# Minibinder design against a bacterial Crp/Fnr family transcriptional regulator

Target sequence: MLREFKLFADLPPEAYKKILPFFKKRNFAKKQQVEFADSFRDYVFFMKSGRVKVSYFSPEGKEIIVTILHPGDMYSMHSEATLAVIEPAEIWYLGLKDFKKILLDNPELALVLIKILGAILKNTNEALLNLAFKEVNSRLAGWLLKMAKEQGLAHRDGTVIELNLTHEEIGYLIGSTRQTVTTILNRFERAGILSLQKKRIIVHRIEELEELC

Starting binder sequence: PTEEEKIRRYREALKRYFGALLYKYVGFDADLDDDVYKIVTDAADVLLRRVYRRVGESDDEVIERMIYRILFND

Computed backbone of the complex, before any changes:
């Protein structure tokens, strides 16, 4: 039960008995927002089942999805994010005062929490880099499509583009850097969209490049 | 610097890193809440007891390895 949550996975059985009474449980239906009756307090919660979308809204009202919470994940209600249920969910939660007491009494648990938060930070930085590259992704995809249509040679594995340009020179043409071009081309290769060879690129999935434009 | 002074530097660096994470993700403020300060201090001490200095390692390398352990769960 509690051991299904990453934070509590390695506790001895007697610790579970002491910690379990602090938790409250609630079920949420699809499209419900996650809100608790005791809304004047900050809470931390843990996903027992289902999925919850975490979003912020831009000043223009556009939704920006930050993450999807899955079973085993934890989240703190200390932020202004909107939480909407996308699959019916059971959520276990407790107030921050009780959570603080648990951590005070269990220093090894506090270190496990810090490890979990460190991993979230690492993943968040990766997501921010992806957002920063979106317009450059579209420009590079457009440039590749242009080269494929104008200079591409048919091949059993797709369309071959002969390159006379370095990644730095491609960056110049699309308004980016060598490092950014290299990063995006490697991402396209890992996704199976293209293969990188010396002095040429083989585009396997031209339709996926079209979708990025 | 003495070995005791080096350990004090490691503890303070870890406490700042742990405090920043708890503030950012949970809203706990170690500067304003003595219980949170104790949480970060005790957690730093747990990590310090588990991590041993390697031969030839500088103080900065020890601190980086401790933080690396947190980020990559080693």
């Amino acid at each position: 039960m509690l051991r299904e949550f990453k934070l509590f996975a390695d506790l001895p059985p007697e610790a579970y008995k002491k910690i379990l009474p602090f938790f409250k449980k609630r079920n949420f239906a699809k499209k419900q927002q996650v809100e608790f009756a005791d809304s004047f307090r900050d809470y931390v919660f843990f996903m027992k089942s289902g999925r919850v979308k975490v979003s912020y809204f831009s000043p223009e009202g556009k939704e920006i999805i930050v993450t999807i919470l899955h079973p085993g994940d934890m989240y703190s209600m200390h932020s202004e994010a909107t939480l909407a249920v996308i699959e019916p969910a059971e959520i276990w939660y407790l107030g921050l005062k009780d959570f603080k007491k648990i951590l005070l009494d269990n220093p090894e648990l506090a270190l496990v929490l810090i490890k979990i938060l460190g991993a979230i930070l690492k993943n968040t930085n990766e997501a921010l880099l992806n957002l920063a590259f979106k317009e450059v992704n579209s420009r590079l995809a457009g440039w590749l499509l242009k080269m494929a249509k104008e200079q591409g040679l048919a091949h059993r594995d797709g369309t071959v583009i002969e390159l006379n340009l370095t990644h730095e020179e491609i960056g110049y043409l699309i308004g980016s850097t060598r490092q950014t071009v290299t990063t995006i081309l490697n991402r396209f290769e890992r996704a199976g969209i293209l293969s990188l060879q010396k002095k040429r690129i083989i585009v396997h999935r031209i339709e996926e490049l079209e979708e990025l434009c | 610097p003495t070995e005791e002074e080096k350990i004090r530097r490691y503890r303070e660096a870890l406490k700042r890193y742990f405090g920043a994470l708890l503030y950012k993700y949970v809203g706990f403020d170690a500067d304003l809440d003595d219980d949170v300060y104790k949480i970060v201090t005790d957690a730093a001490d747990v990590l310090l007891r588990r991590v041993y200095r390697r031969v030839g390692e500088s103080d900065d390398e020890v601190i980086e390895r401790m933080i690396y352990r947190i980020l990559f769960n080693d």

All structures and binding outcomes here were computed, and none came from a measurement.

Trial 1. The predicted effect of V36Y and I39Q was much weaker binding than in the starting design, the current lead. In binder helix 2, Val36 had rested against target Lys100, and Ile39 against target Lys100, Leu103 and Leu104. The variant could not be placed reliably. Extra bulk or a polar amide may have disturbed this largely nonpolar patch.

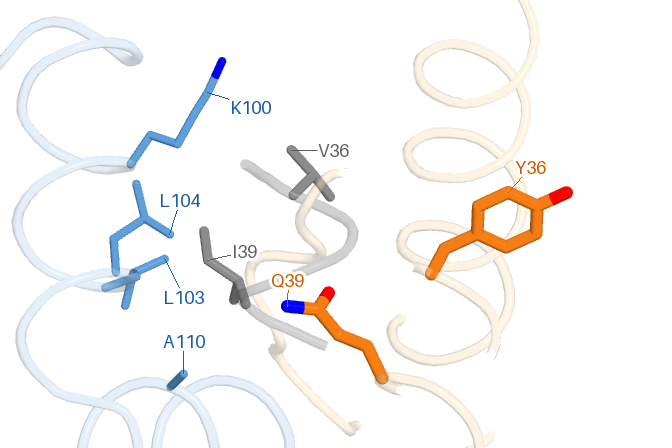
I39Q and V36Y overlaid on the earlier pose near target Lys100, Leu103, Leu104 and Ala110, with old side chains gray, new ones orange and target residues blue. Dashes in these pictures mark polar contacts in a single prediction; the description keeps to bonds found in a majority of the models.

Trial 2. Introducing K6R and N73Q left predicted binding about the same, and the current lead was kept. Binder position 6, in helix 1, had no lasting target contact with either side chain. Binder loop residue Asn73 had grazed target Lys115, and glutamine only brushed target Lys115 and Lys122, consistent with a conservative change at the rim.

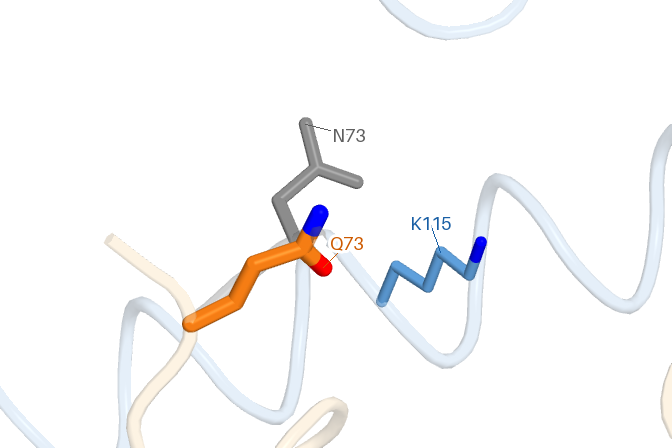
N73Q beside target Lys115.

Trial 3. Predicted affinity for the L21T, F28H, V36H and K38L variant went down. Binder Leu21, in helix 1, had lain against target Leu117, Gly118 and Leu121, and binder loop residue Phe28 against target Leu96, Phe99 and Lys100. Binder Val36 and Lys38 had met target Lys100 and Leu104, respectively. The pose changed and none of the new residues held a contact, perhaps because three hydrophobic side chains had become more polar.

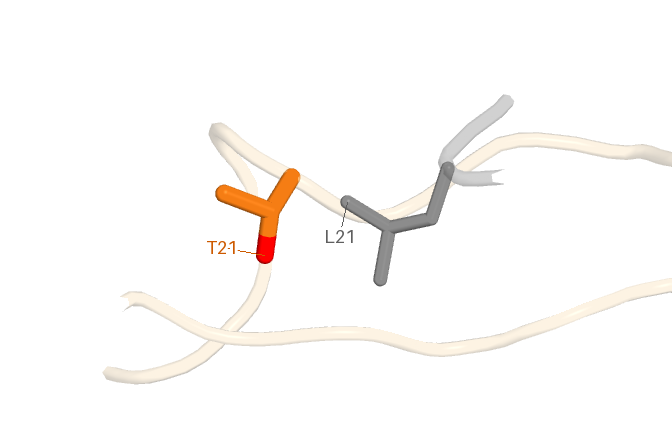
L21T with the old binder overlaid on the new pose and no target residue near enough to draw.

Trial 4. With R69Q and L71I, both in helix 3, modelled binding held roughly steady, and neither was adopted. Binder position 69 made no consistent contact before or after. Binder Leu71 had sat against target Gly118, whereas isoleucine only skimmed target Gly118, Ala119 and Lys122, suggesting that a close fit there mattered little.

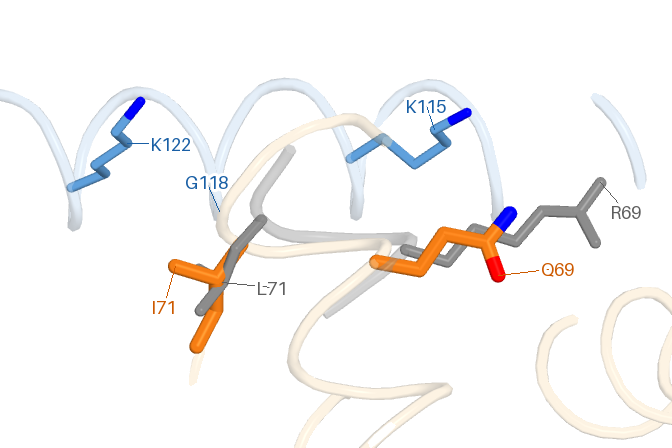
L71I and R69Q with target Lys115, Gly118 and Lys122.

Trial 5. When V26S and V36Y were made, the current lead remained by far the better predicted binder. Binder Val26, in helix 1, had contacted target Phe99 and formed a backbone hydrogen bond to target Ser76, while binder Val36 had met target Lys100. No dependable pose emerged. Serine offers less nonpolar surface, but V36Y, shared with trial 1, was also a suspect.

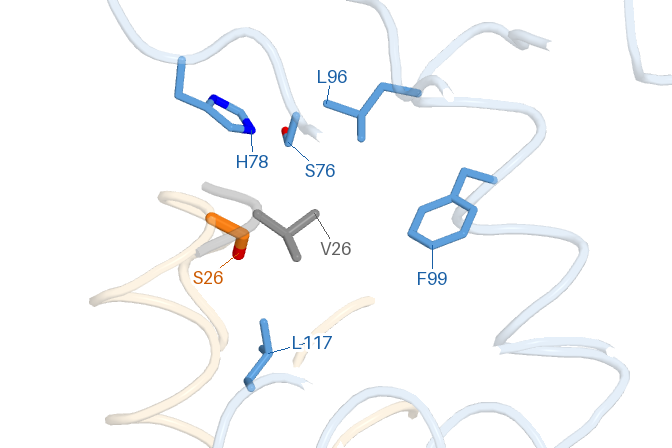
V26S with target Ser76, His78, Leu96, Phe99 and Leu117.

Trial 6. Next came Y17Q, V26A, A43L and I70L, which badly hurt predicted binding. Binder Tyr17 had only grazed target Gly118, while binder Val26 had met target Phe99. Binder Ala43, in helix 2, had nestled against target Ala110 and Leu111, and binder Ile70, in helix 3, against target Ile114 and Lys115. The variant's placement was uncertain, so crowding at position 43 and lost packing at 26 remained only possibilities.

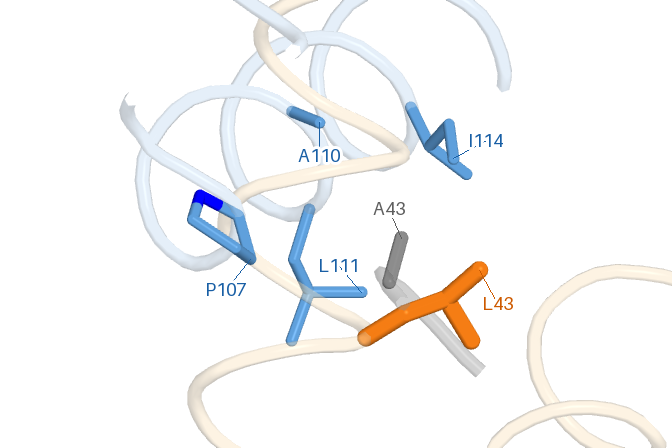
A43L overlaid on the earlier pose near target Pro107, Ala110, Leu111 and Ile114.

Trial 7. The computed effect of V26H and V46K was sharply reduced target engagement. Binder His26 hydrogen-bonded to target Ser76 and reached target Leu96 and Leu117 as well as Phe99. In helix 2, binder Lys46 kept valine's contact with target Leu111 but lost target Pro107 and Glu108. Elsewhere, binder Tyr25 gained a backbone hydrogen bond to target Ser76, but binder Leu21 lost target Gly118 and Leu121, and binder Ile39 lost target Lys100. The local gains apparently did not repay the wider loss of packing.

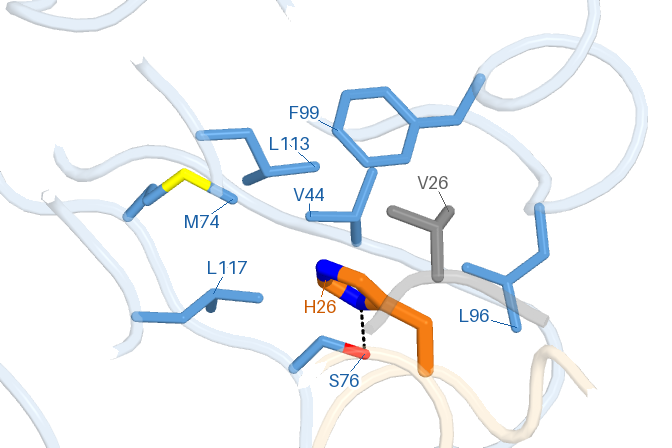
V26H among target Val44, Met74, Ser76, Leu96, Phe99, Leu113 and Leu117.

Trial 8. Introducing Y17F, F18W, V26H and A43V greatly lowered expected binding. Binder Phe18, in helix 1 beside the peripheral Tyr17, had leaned on target Leu111 and Ile114. The side chains at binder positions 18, 26 and 43 all grew where their predecessors already met the target. Overfilling was plausible, though there was no reliable pose to confirm it.

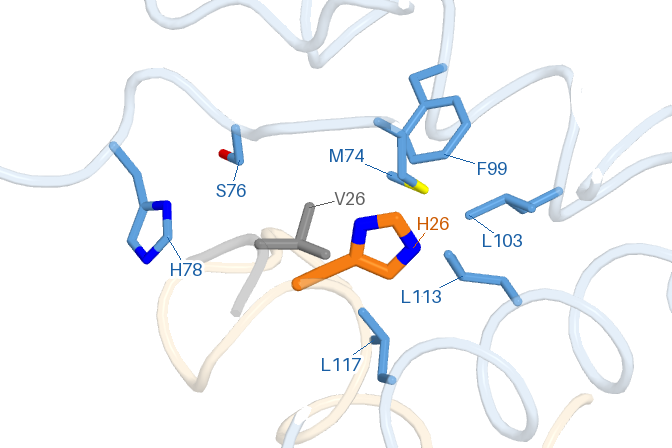
V26H overlaid on the earlier pose near target Met74, Ser76, His78, Phe99, Leu103, Leu113 and Leu117.

Trial 9. Predicted affinity for the F18V and D33W variant fell steeply. The mutations removed both the aromatic ring that had covered target Leu111 and Ile114 and the charge with which binder loop residue Asp33 had formed a salt bridge to target Lys100. Either loss could explain why the variant found no clear placement.

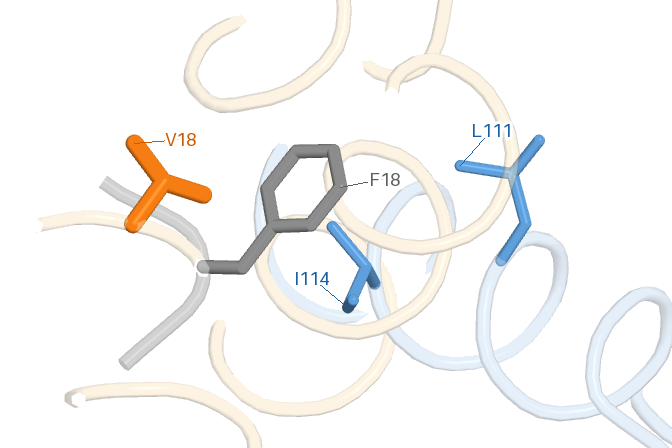
F18V overlaid on the earlier pose near target Leu111 and Ile114.

Trial 10. With F18W, D35E, V46R and L47Q, modelled binding deteriorated severely. Binder Phe18, Val46 and Leu47 had all contacted target Leu111, while binder Asp35, in helix 2, had lain against target Lys100 and Leu104. No trustworthy complex was obtained. Arginine and glutamine probably suited the leucine patch poorly, and tryptophan may have been too large.

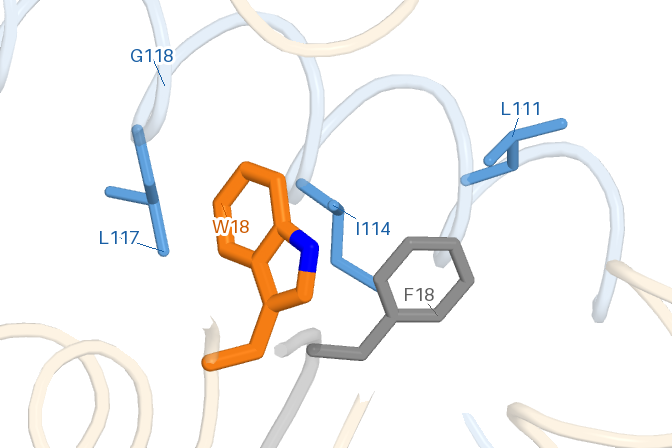
F18W overlaid on the earlier pose near target Leu111, Ile114, Leu117 and Gly118.

Trial 11. When R50T and R65E were made, the variant outperformed the current lead in predicted binding and replaced it. Binder Arg50, in helix 2, had sat near the like charge of target Lys115. Threonine made no lasting contact, nor did either residue at binder position 65 in helix 3. Binder Tyr68 gained a hydrogen bond to target Lys122, binder Phe72 replaced Leu71 against target Gly118, and binder Ile70 lost its packing with target Lys115. Less repulsion in this pose, or a more negative binder facing several target lysines, may have helped, but the mutations were not tested separately.

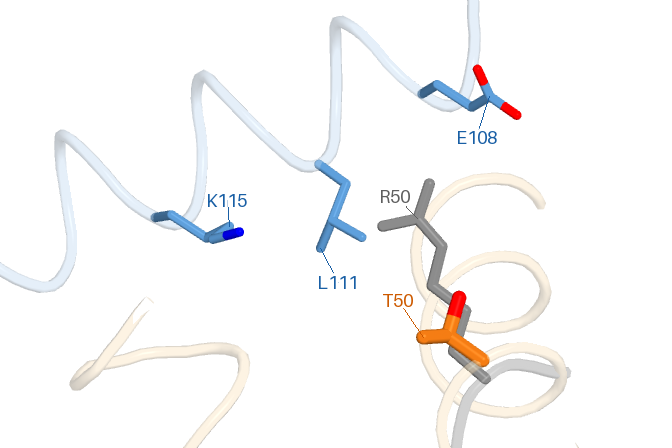
R50T with target Glu108, Leu111 and Lys115.

Trial 12. As for K24Q and V46L, they scarcely changed predicted binding and were not kept. Binder Lys24, in helix 1, had formed a backbone hydrogen bond to target His78, which glutamine merely brushed. Binder Leu46 retained target Glu108 and Leu111 but lost Pro107. Contacts from binder Ala43 to target Ala110 and from binder Phe72 to target Lys122 also lapsed. Leucine may have preserved enough nonpolar cover to be tolerated.

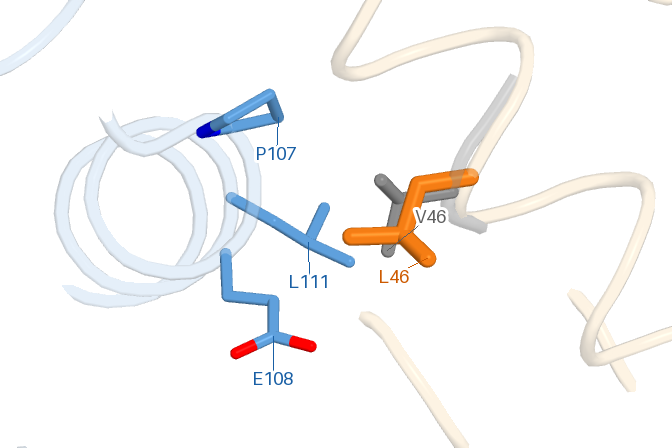
V46L with target Pro107, Glu108 and Leu111.

Trial 13. The predicted effect of K24Q, F28Y, T50R and I63V was improved engagement, and all four passed into the current lead. Binder Tyr28 kept the ring's contacts with target Leu96, Phe99 and Lys100 and added hydrogen bonds to the target backbone at Leu96 and Lys100. The restored binder Arg50 now formed a salt bridge with target Glu108, suggesting that its value depended on which charge it faced. Binder Gln24 retained the backbone hydrogen bond to target His78, binder position 63 in helix 3 stayed off the interface, and binder Phe72 lost target Gly118 and Lys122. The new polar bonds were plausible contributors, although no mutation was isolated.

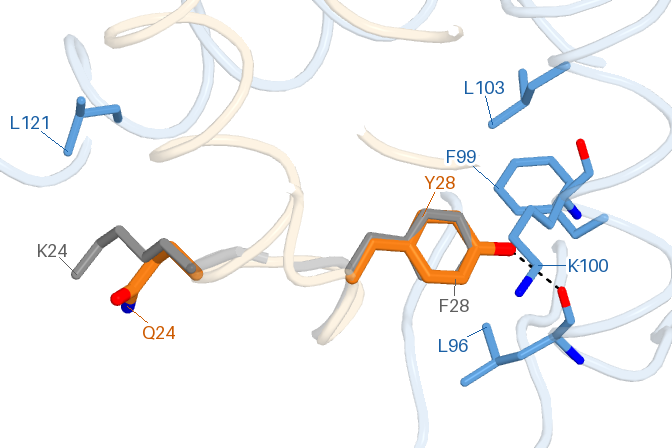
F28Y and K24Q with target Leu96, Phe99, Lys100, Leu103 and Leu121.

Trial 14. Introducing F18L and L71M lowered computed binding by a wide margin. Binder Leu18 still reached target Ile114 but lost Leu111. Binder Met71 settled against target Ile114 and Lys115, which leucine had only skimmed. Binder Arg50 gained contact with target Leu111, and binder Asp35 lost target Lys100. Losing the ring at position 18 may have outweighed the gains, though methionine could also have contributed.

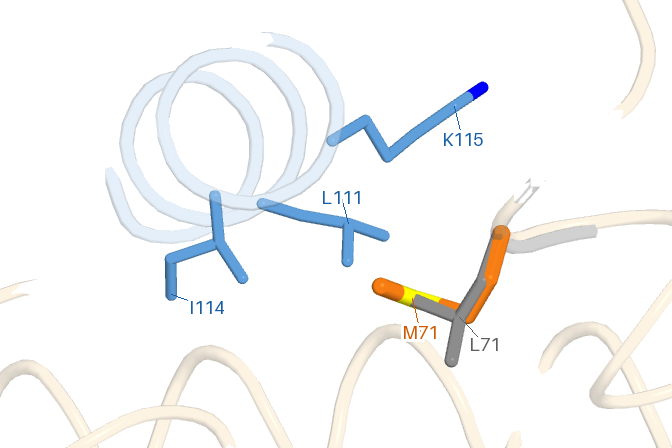
L71M with target Leu111, Ile114 and Lys115.

Trial 15. Predicted affinity for the L47E and Y68H variant dropped sharply. Binder Leu47 had rested on target Leu111, while binder Tyr68, in helix 3, by now only grazed target Lys122. The variant had no credible pose. A carboxylate is costly to bury against leucine, making L47E the likelier, though unproven, cause.

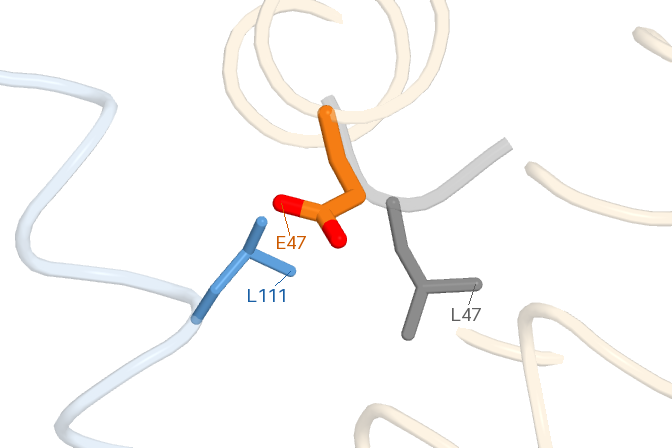
L47E beside target Leu111.

Trial 16. With Q24L and A43R, modelled binding fell far below that of the current lead. Binder Gln24 had made a backbone hydrogen bond to target His78, and binder Ala43 had fitted against target Ala110. The new contacts could not be established, but a long, charged arginine probably did not fit where a methyl group had sat.

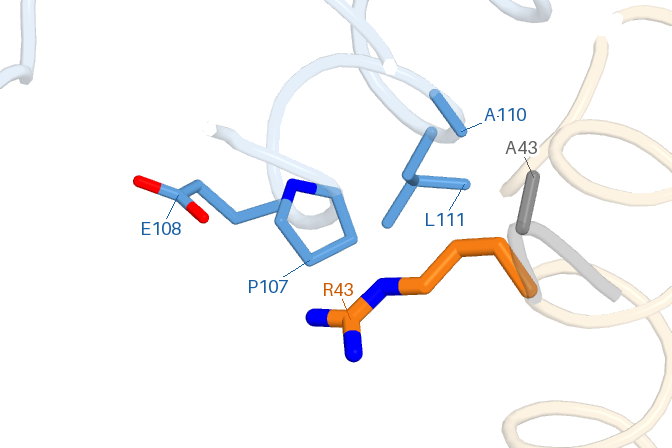
A43R with target Pro107, Glu108, Ala110 and Leu111.

The best design came from trial 13. It differed from the start by K24Q, F28Y, I63V and R65E, with position 50 back at arginine. Its interface was modelled with confidence, and its predicted binding was far better than that of the starting design.

Final binder sequence: PTEEEKIRRYREALKRYFGALLYQYVGYDADLDDDVYKIVTDAADVLLRRVYRRVGESDDEVVEEMIYRILFND

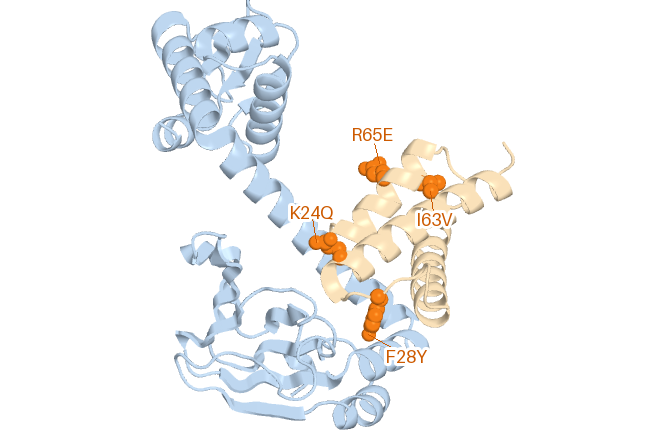
The final complex, with the target pale blue, the binder pale orange and side chains that differ from the start as orange spheres.

The predictions favored closely fitted hydrophobic side chains along the target's helical surface. Binder Phe18, Leu21, Leu22, Tyr25 and Val26 in helix 1 covered target Phe99, Leu111, Leu113, Ile114, Leu117, Ile120 and Leu121. Binder Ile39, Ala43, Val46 and Leu47 in helix 2 covered target Leu103, Leu104, Pro107, Ala110 and Leu111. The apparent preferences were phenylalanine at binder position 18, a very small residue at 43, and aliphatic residues at 21, 26, 39, 46 and 47.

Around that core, the predictions favored a binder tyrosine at 28 to bond with the target backbone, an aspartate at 33 opposite target Lys100, and an arginine at 50 when it paired with target Glu108. They disfavored variants that resized binder Phe18 or Val26, enlarged binder Val36 or Ala43, or put polar or charged groups on the hydrophobic patches, while tolerating conservative changes at the rim. Because every trial combined mutations, these preferences for single positions remained inferences.